# Designing a minibinder for an IS200/IS605 transposase

How can one small protein satisfy exposed backbone, greasy side chains and scattered charges at once? The site on this bacterial IS200/IS605 family transposase presents all three, across strands, helices and loops. Structures and outcomes here come from computation, and no affinity has been measured.

Target sequence: MKDYRRGAHTTFEIHLHLVWVTKYRKPVLTGEVGLRVRELLREICGNHEVTIMKGHISKDHVHLFVSIPPQVTISRLLQMLKGKSSFKLMHEFAHLRKKFWGRHMWARGYFCVSSGNVTDEVIAQYIEGQNHDQDSDFRVEGEPEAG

Starting binder: EDEPFVVFIDVDDSEEDKKLIKLLLKLFMAGGKIDEDSEDYEKLKKKVIKLYKKIRRQHGGSPLYKKVQKQIKKYLQSVLGLDSEDELEAKINQ

Each trial makes swaps in the binder and is compared with the baseline, the best design so far.

## Trial 1

Problem: What follows from Ile9Leu in a loop and Leu25Val in helix 1?

Solution: Predicted affinity falls. Position 9 only grazes target Ser114, before and after. Val25 keeps leucine's contacts with target Phe111 and Tyr126 and adds Ile127, but binder Lys18 loses its salt bridge to target Glu121. The shorter valine may suit this helix less well, though neither swap is isolated.

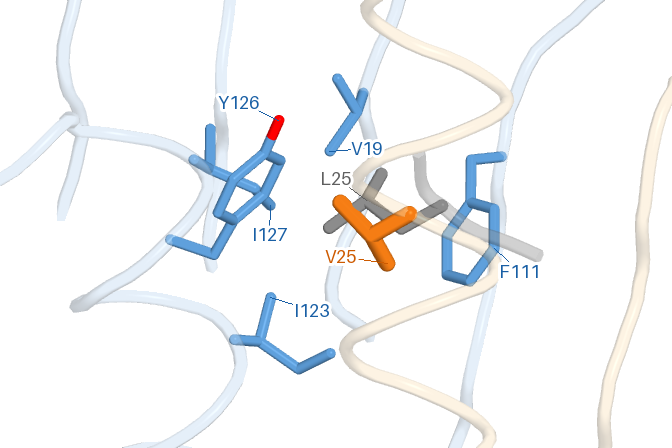
Leu25Val near target Phe111, Tyr126 and Ile127, with the old side chain gray, the new one orange and target residues blue. Each close-up shows one of several predicted models, with close polar atoms joined by dashes; the text counts only contacts that most of the models share.

## Trial 2

Problem: How does the binder fare with Asp13Ser in a loop plus Lys18Asp, Leu25Gln and Phe28Gln in helix 1?

Solution: Predicted affinity falls sharply, and no reliable pose emerges. In the baseline, Leu25 and Phe28 cover a hydrophobic patch including target Val19, Trp20, Phe111 and Tyr126, which polar glutamines probably suit poorly. Asp18 could also repel target Glu121, while Ser13 replaces a contact with target Val118. The blame cannot be divided.

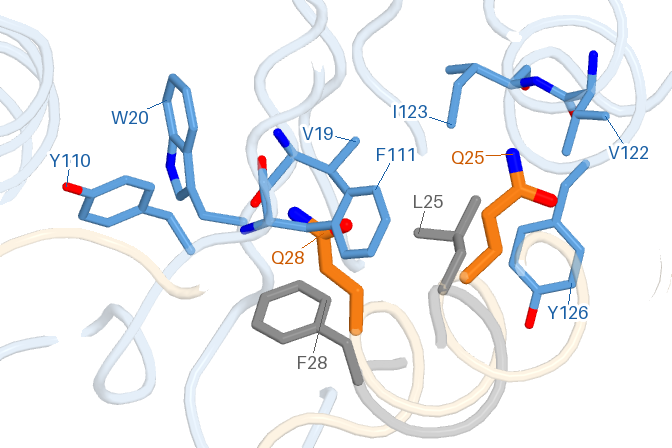
Leu25Gln and Phe28Gln laid onto the earlier pose, near target Trp20, Phe111 and Tyr126.

## Trial 3

Problem: What do two tyrosines do, Asp10Tyr in a loop and Lys18Tyr in helix 1?

Solution: Predicted affinity holds roughly steady, so the baseline stays. Position 10 still just brushes target Ser114. Tyr18 gives up the salt bridge to target Glu121 but keeps Val118 and hydrogen-bonds to Thr119, perhaps an even trade.

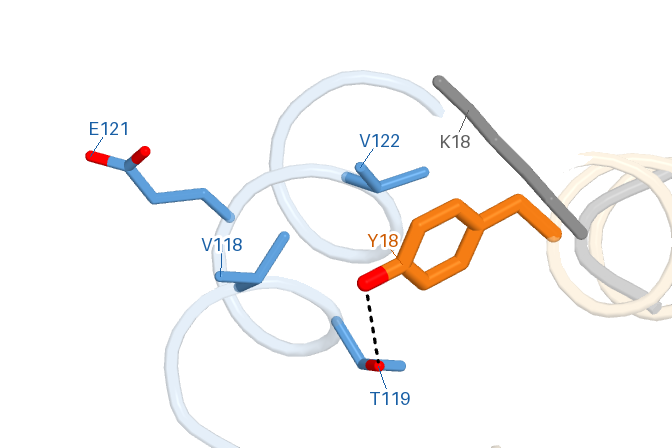
Lys18Tyr beside target Val118, Thr119 and Glu121.

## Trial 4

Problem: What comes of Glu3Asp in the opening loop and Phe5Gly in strand 1?

Solution: Predicted affinity rises, and both swaps enter the baseline. Glu3 hardly reached the target, whereas Asp3 takes over from binder Asp2 a salt bridge to target Lys82 and a hydrogen bond to the Gly109 backbone. Gly5 loses phenylalanine's contact with Gly109, but binder Pro4 and Val6 gain backbone hydrogen bonds to target Tyr110. Together, the smaller residues may let the strands pair more closely.

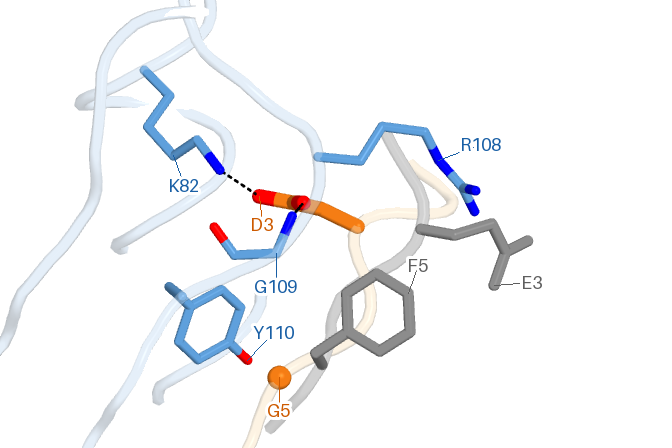
Glu3Asp and Phe5Gly beside target Lys82, Gly109 and Tyr110.

## Trial 5

Problem: What happens when Asp13Val in a loop and Lys18Leu in helix 1 replace charges with hydrocarbon?

Solution: The pair lowers predicted affinity. Asp13 rested against target Asn117 and Val118, while Val13 finds no lasting partner. Leu18 loses the Glu121 salt bridge and only skims target Val122 and Ile123. Unlike Tyr18, it offers no replacement hydrogen bond, which may contribute.

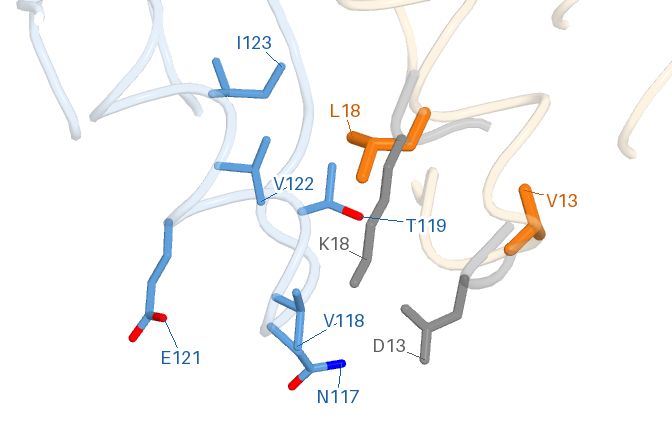
Asp13Val and Lys18Leu near target Asn117, Val118 and Glu121.

## Trial 6

Problem: What does the loop swap Asp13Asn do alone?

Solution: Predicted affinity is essentially unchanged, and the baseline stands. Asn13 leaves target Asn117 and Val118 and lightly touches Thr119, suggesting that aspartate's charge and contacts here are dispensable.

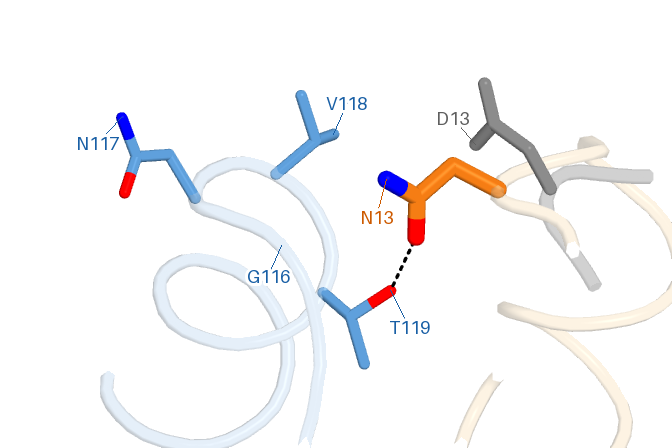
Asp13Asn near target Asn117, Val118 and Thr119.

## Trial 7

Problem: What is the effect of Asp12Tyr in a loop with Phe28Asp in helix 1?

Solution: A steep fall in predicted affinity leaves no dependable pose. Asp12 had no stable target contact, whereas Phe28 lay against target Val19, Trp20 and Phe111. Burying a carboxylate there is the likelier cause, consistent with trial 2, though neither trial changes position 28 alone.

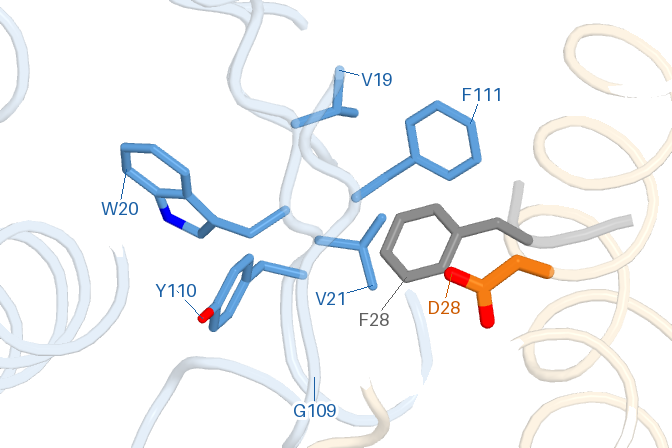
Phe28Asp laid onto the earlier pose, among target Val19, Trp20 and Phe111.

## Trial 8

Problem: How does Glu1Ala, at the binder's tip, compare?

Solution: Predicted affinity barely moves, so the swap is dropped. Neither residue holds a steady target contact, which probably explains the indifference.

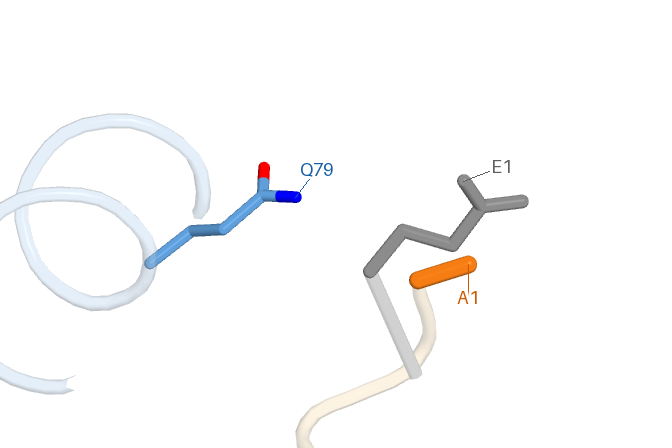
Glu1Ala with target Gln79.

## Trial 9

Problem: What results from Lys33Tyr in helix 1?

Solution: Predicted affinity rises sharply, and Tyr33 joins the baseline. Lys33 held its positive charge close to target Arg25. Tyrosine keeps that contact, presumably relieving repulsion while offering a ring that suits arginine's flat guanidinium group. Nearby, binder Met29 gains packing on Arg25, and Phe28 on target Val21.

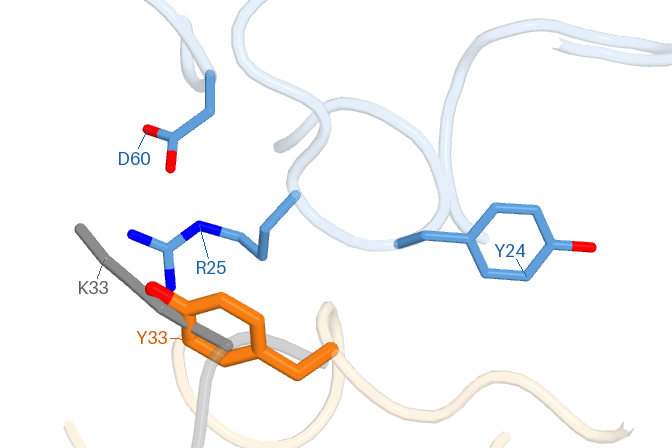
Lys33Tyr beside target Tyr24, Arg25 and Asp60.

## Trial 10

Problem: What does Asp35Asn do in the loop after helix 1?

Solution: Predicted affinity stays level, and Asp35 remains. Both similarly shaped residues lean on target Tyr24, so this contact seems not to need a charge.

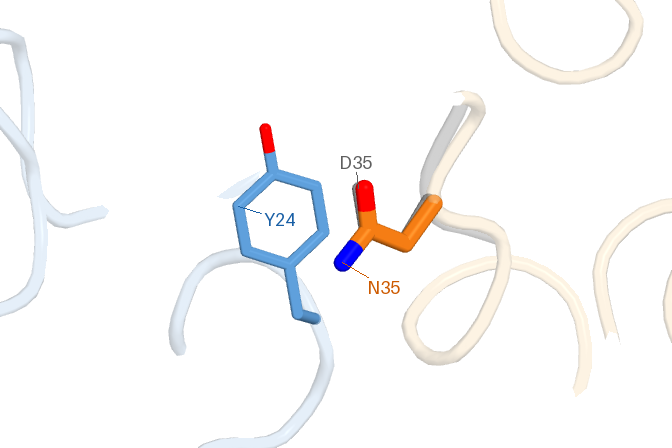
Asp35Asn against target Tyr24.

## Trial 11

Problem: Where do Phe8Val in strand 1 and Ile9Glu just beyond it lead?

Solution: Predicted affinity falls steeply, with no trustworthy pose. Phe8 packed against target Phe111 and Val113 while hydrogen-bonding through its backbone to Cys112 and Ser114. Ile9 lay at the edge of target Leu16, Ile74 and Ser114. Either losing the ring or placing charge near hydrophobic residues could be responsible.

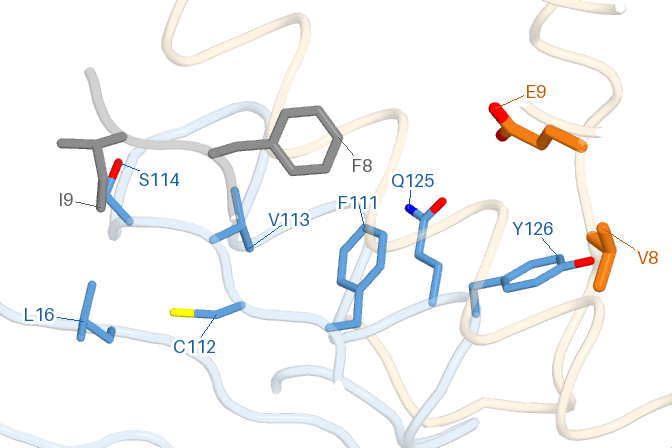
Phe8Val and Ile9Glu laid onto the earlier pose, near target Leu16, Phe111 and Val113.

## Trial 12

Problem: How does the loop swap Asp10Val fare?

Solution: It brings a large fall in predicted affinity. Val10 still hydrogen-bonds through its backbone to target Ser114 and adds contact with Ser115, so local contacts do not explain the result. Farther away, binder Lys18 loses its salt bridge and Gly32 its backbone bond to target Arg25. Since Tyr10 was tolerated in trial 3, valine's branched shape is a likelier culprit than the lost charge.

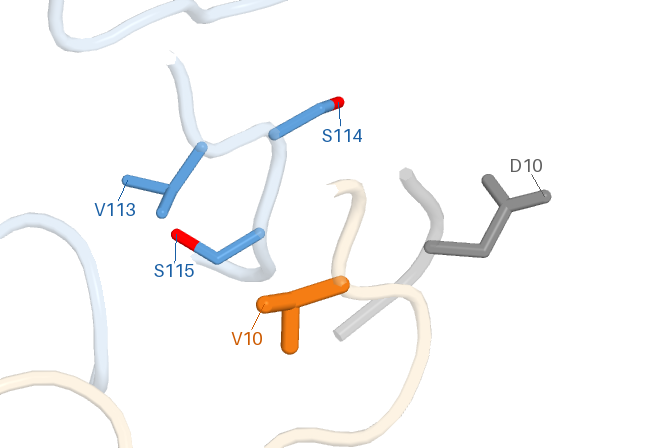
Asp10Val near target Ser114 and Ser115, with the old binder laid onto the new pose.

## Trial 13

Problem: What happens with Phe8Val in strand 1, Asp12Glu in a loop, and Ile21Val and Lys22Phe in helix 1?

Solution: Predicted affinity rises, and all four swaps are carried forward. Val8 preserves phenylalanine's packing and backbone bonds, which points to Ile9Glu as the likelier problem in trial 11. Position 12 still only grazes target Val118. Val21 keeps target Val122 and trades Phe111 for Thr119. Lys22 scarcely reached Val122, but Phe22 packs against both it and Tyr126. That added hydrophobic cover may help, although no single swap can be credited.

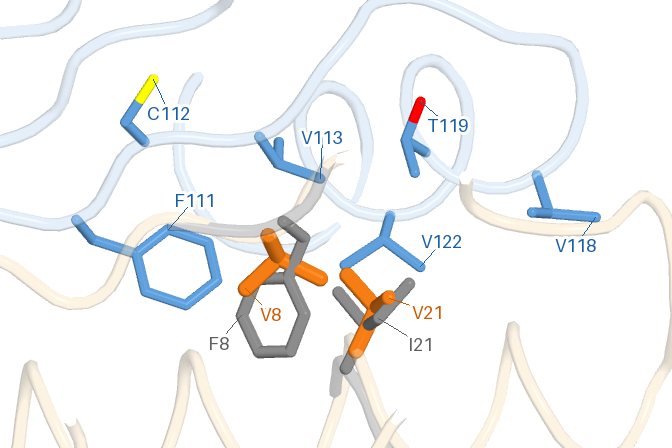
Phe8Val and Ile21Val near target Phe111, Val113, Thr119 and Val122.

## Trial 14

Problem: What does Val7Glu do in strand 1?

Solution: Little changes in predicted affinity, and Val7 stays. Glu7 retains contact with target Ile74 and Tyr110 but loses Cys112. Its new hydrogen bond to Tyr110 may offset the one that binder Pro4 loses to that residue's backbone.

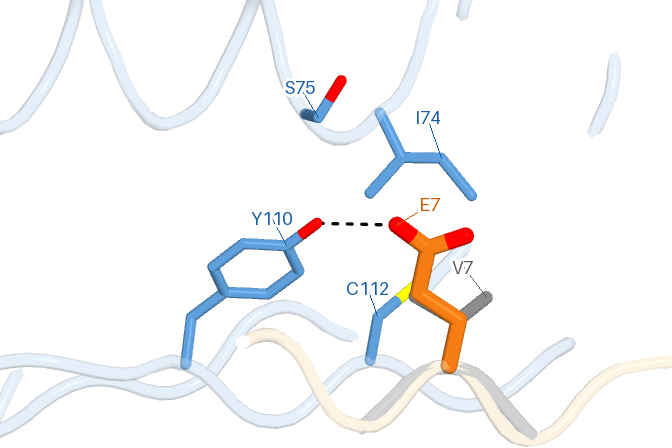
Val7Glu beside target Ile74, Tyr110 and Cys112.

## Trial 15

Problem: What follows when Asp3Glu restores the original residue in the opening loop?

Solution: Predicted affinity is about the same, so Asp3 is kept. Glu3 now makes the same salt bridge to target Lys82 and hydrogen bond to Gly109. Either acid apparently serves, which suggests that Phe5Gly mattered more in trial 4.

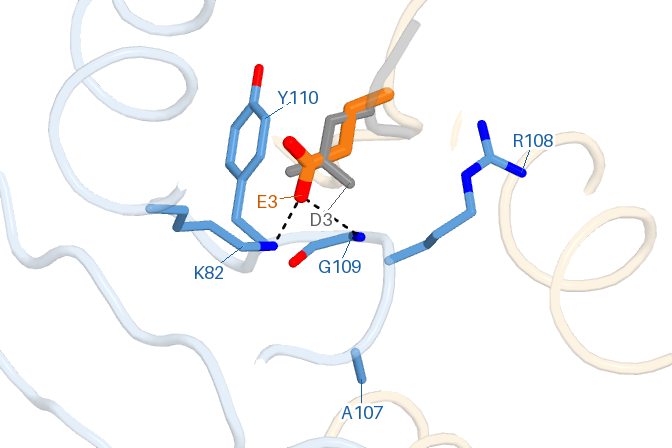
Asp3Glu beside target Lys82, Gly109 and Tyr110.

## The final design

The best design comes from trial 13 and carries Glu3Asp, Phe5Gly, Phe8Val, Asp12Glu, Ile21Val, Lys22Phe and Lys33Tyr. Its interface is confidently modelled, and its predicted affinity is far above that of the start.

Final binder: EDDPGVVVIDVEDSEEDKKLVFLLLKLFMAGGYIDEDSEDYEKLKKKVIKLYKKIRRQHGGSPLYKKVQKQIKKYLQSVLGLDSEDELEAKINQ

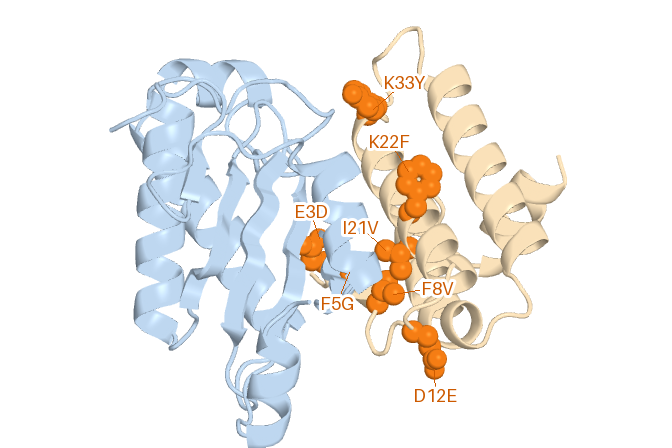
The final complex, with the target pale blue, the binder pale orange and side chains that differ from the start as orange spheres.

## What this target wants

The predictions favor a binder whose positions 4 to 8 pair backbone to backbone with target Tyr110 to Ser114. Glycine suits position 5, valine suffices at 8, and either acid at 3 can meet target Lys82.

Along helix 1, they favor hydrophobic side chains at 21, 22, 25, 28 and 29, covering the patch around target Val19, Val21, Phe111, Val122 and Tyr126. Position 18 does best with a side chain capable of a salt bridge or hydrogen bond. The clearest single gain comes from tyrosine replacing lysine at 33, beside target Arg25.

The predictions argue against a positive charge at 33 and valine at 10. Polar residues at 25 or 28 and glutamate at 9 also look costly, although each appears only alongside other swaps.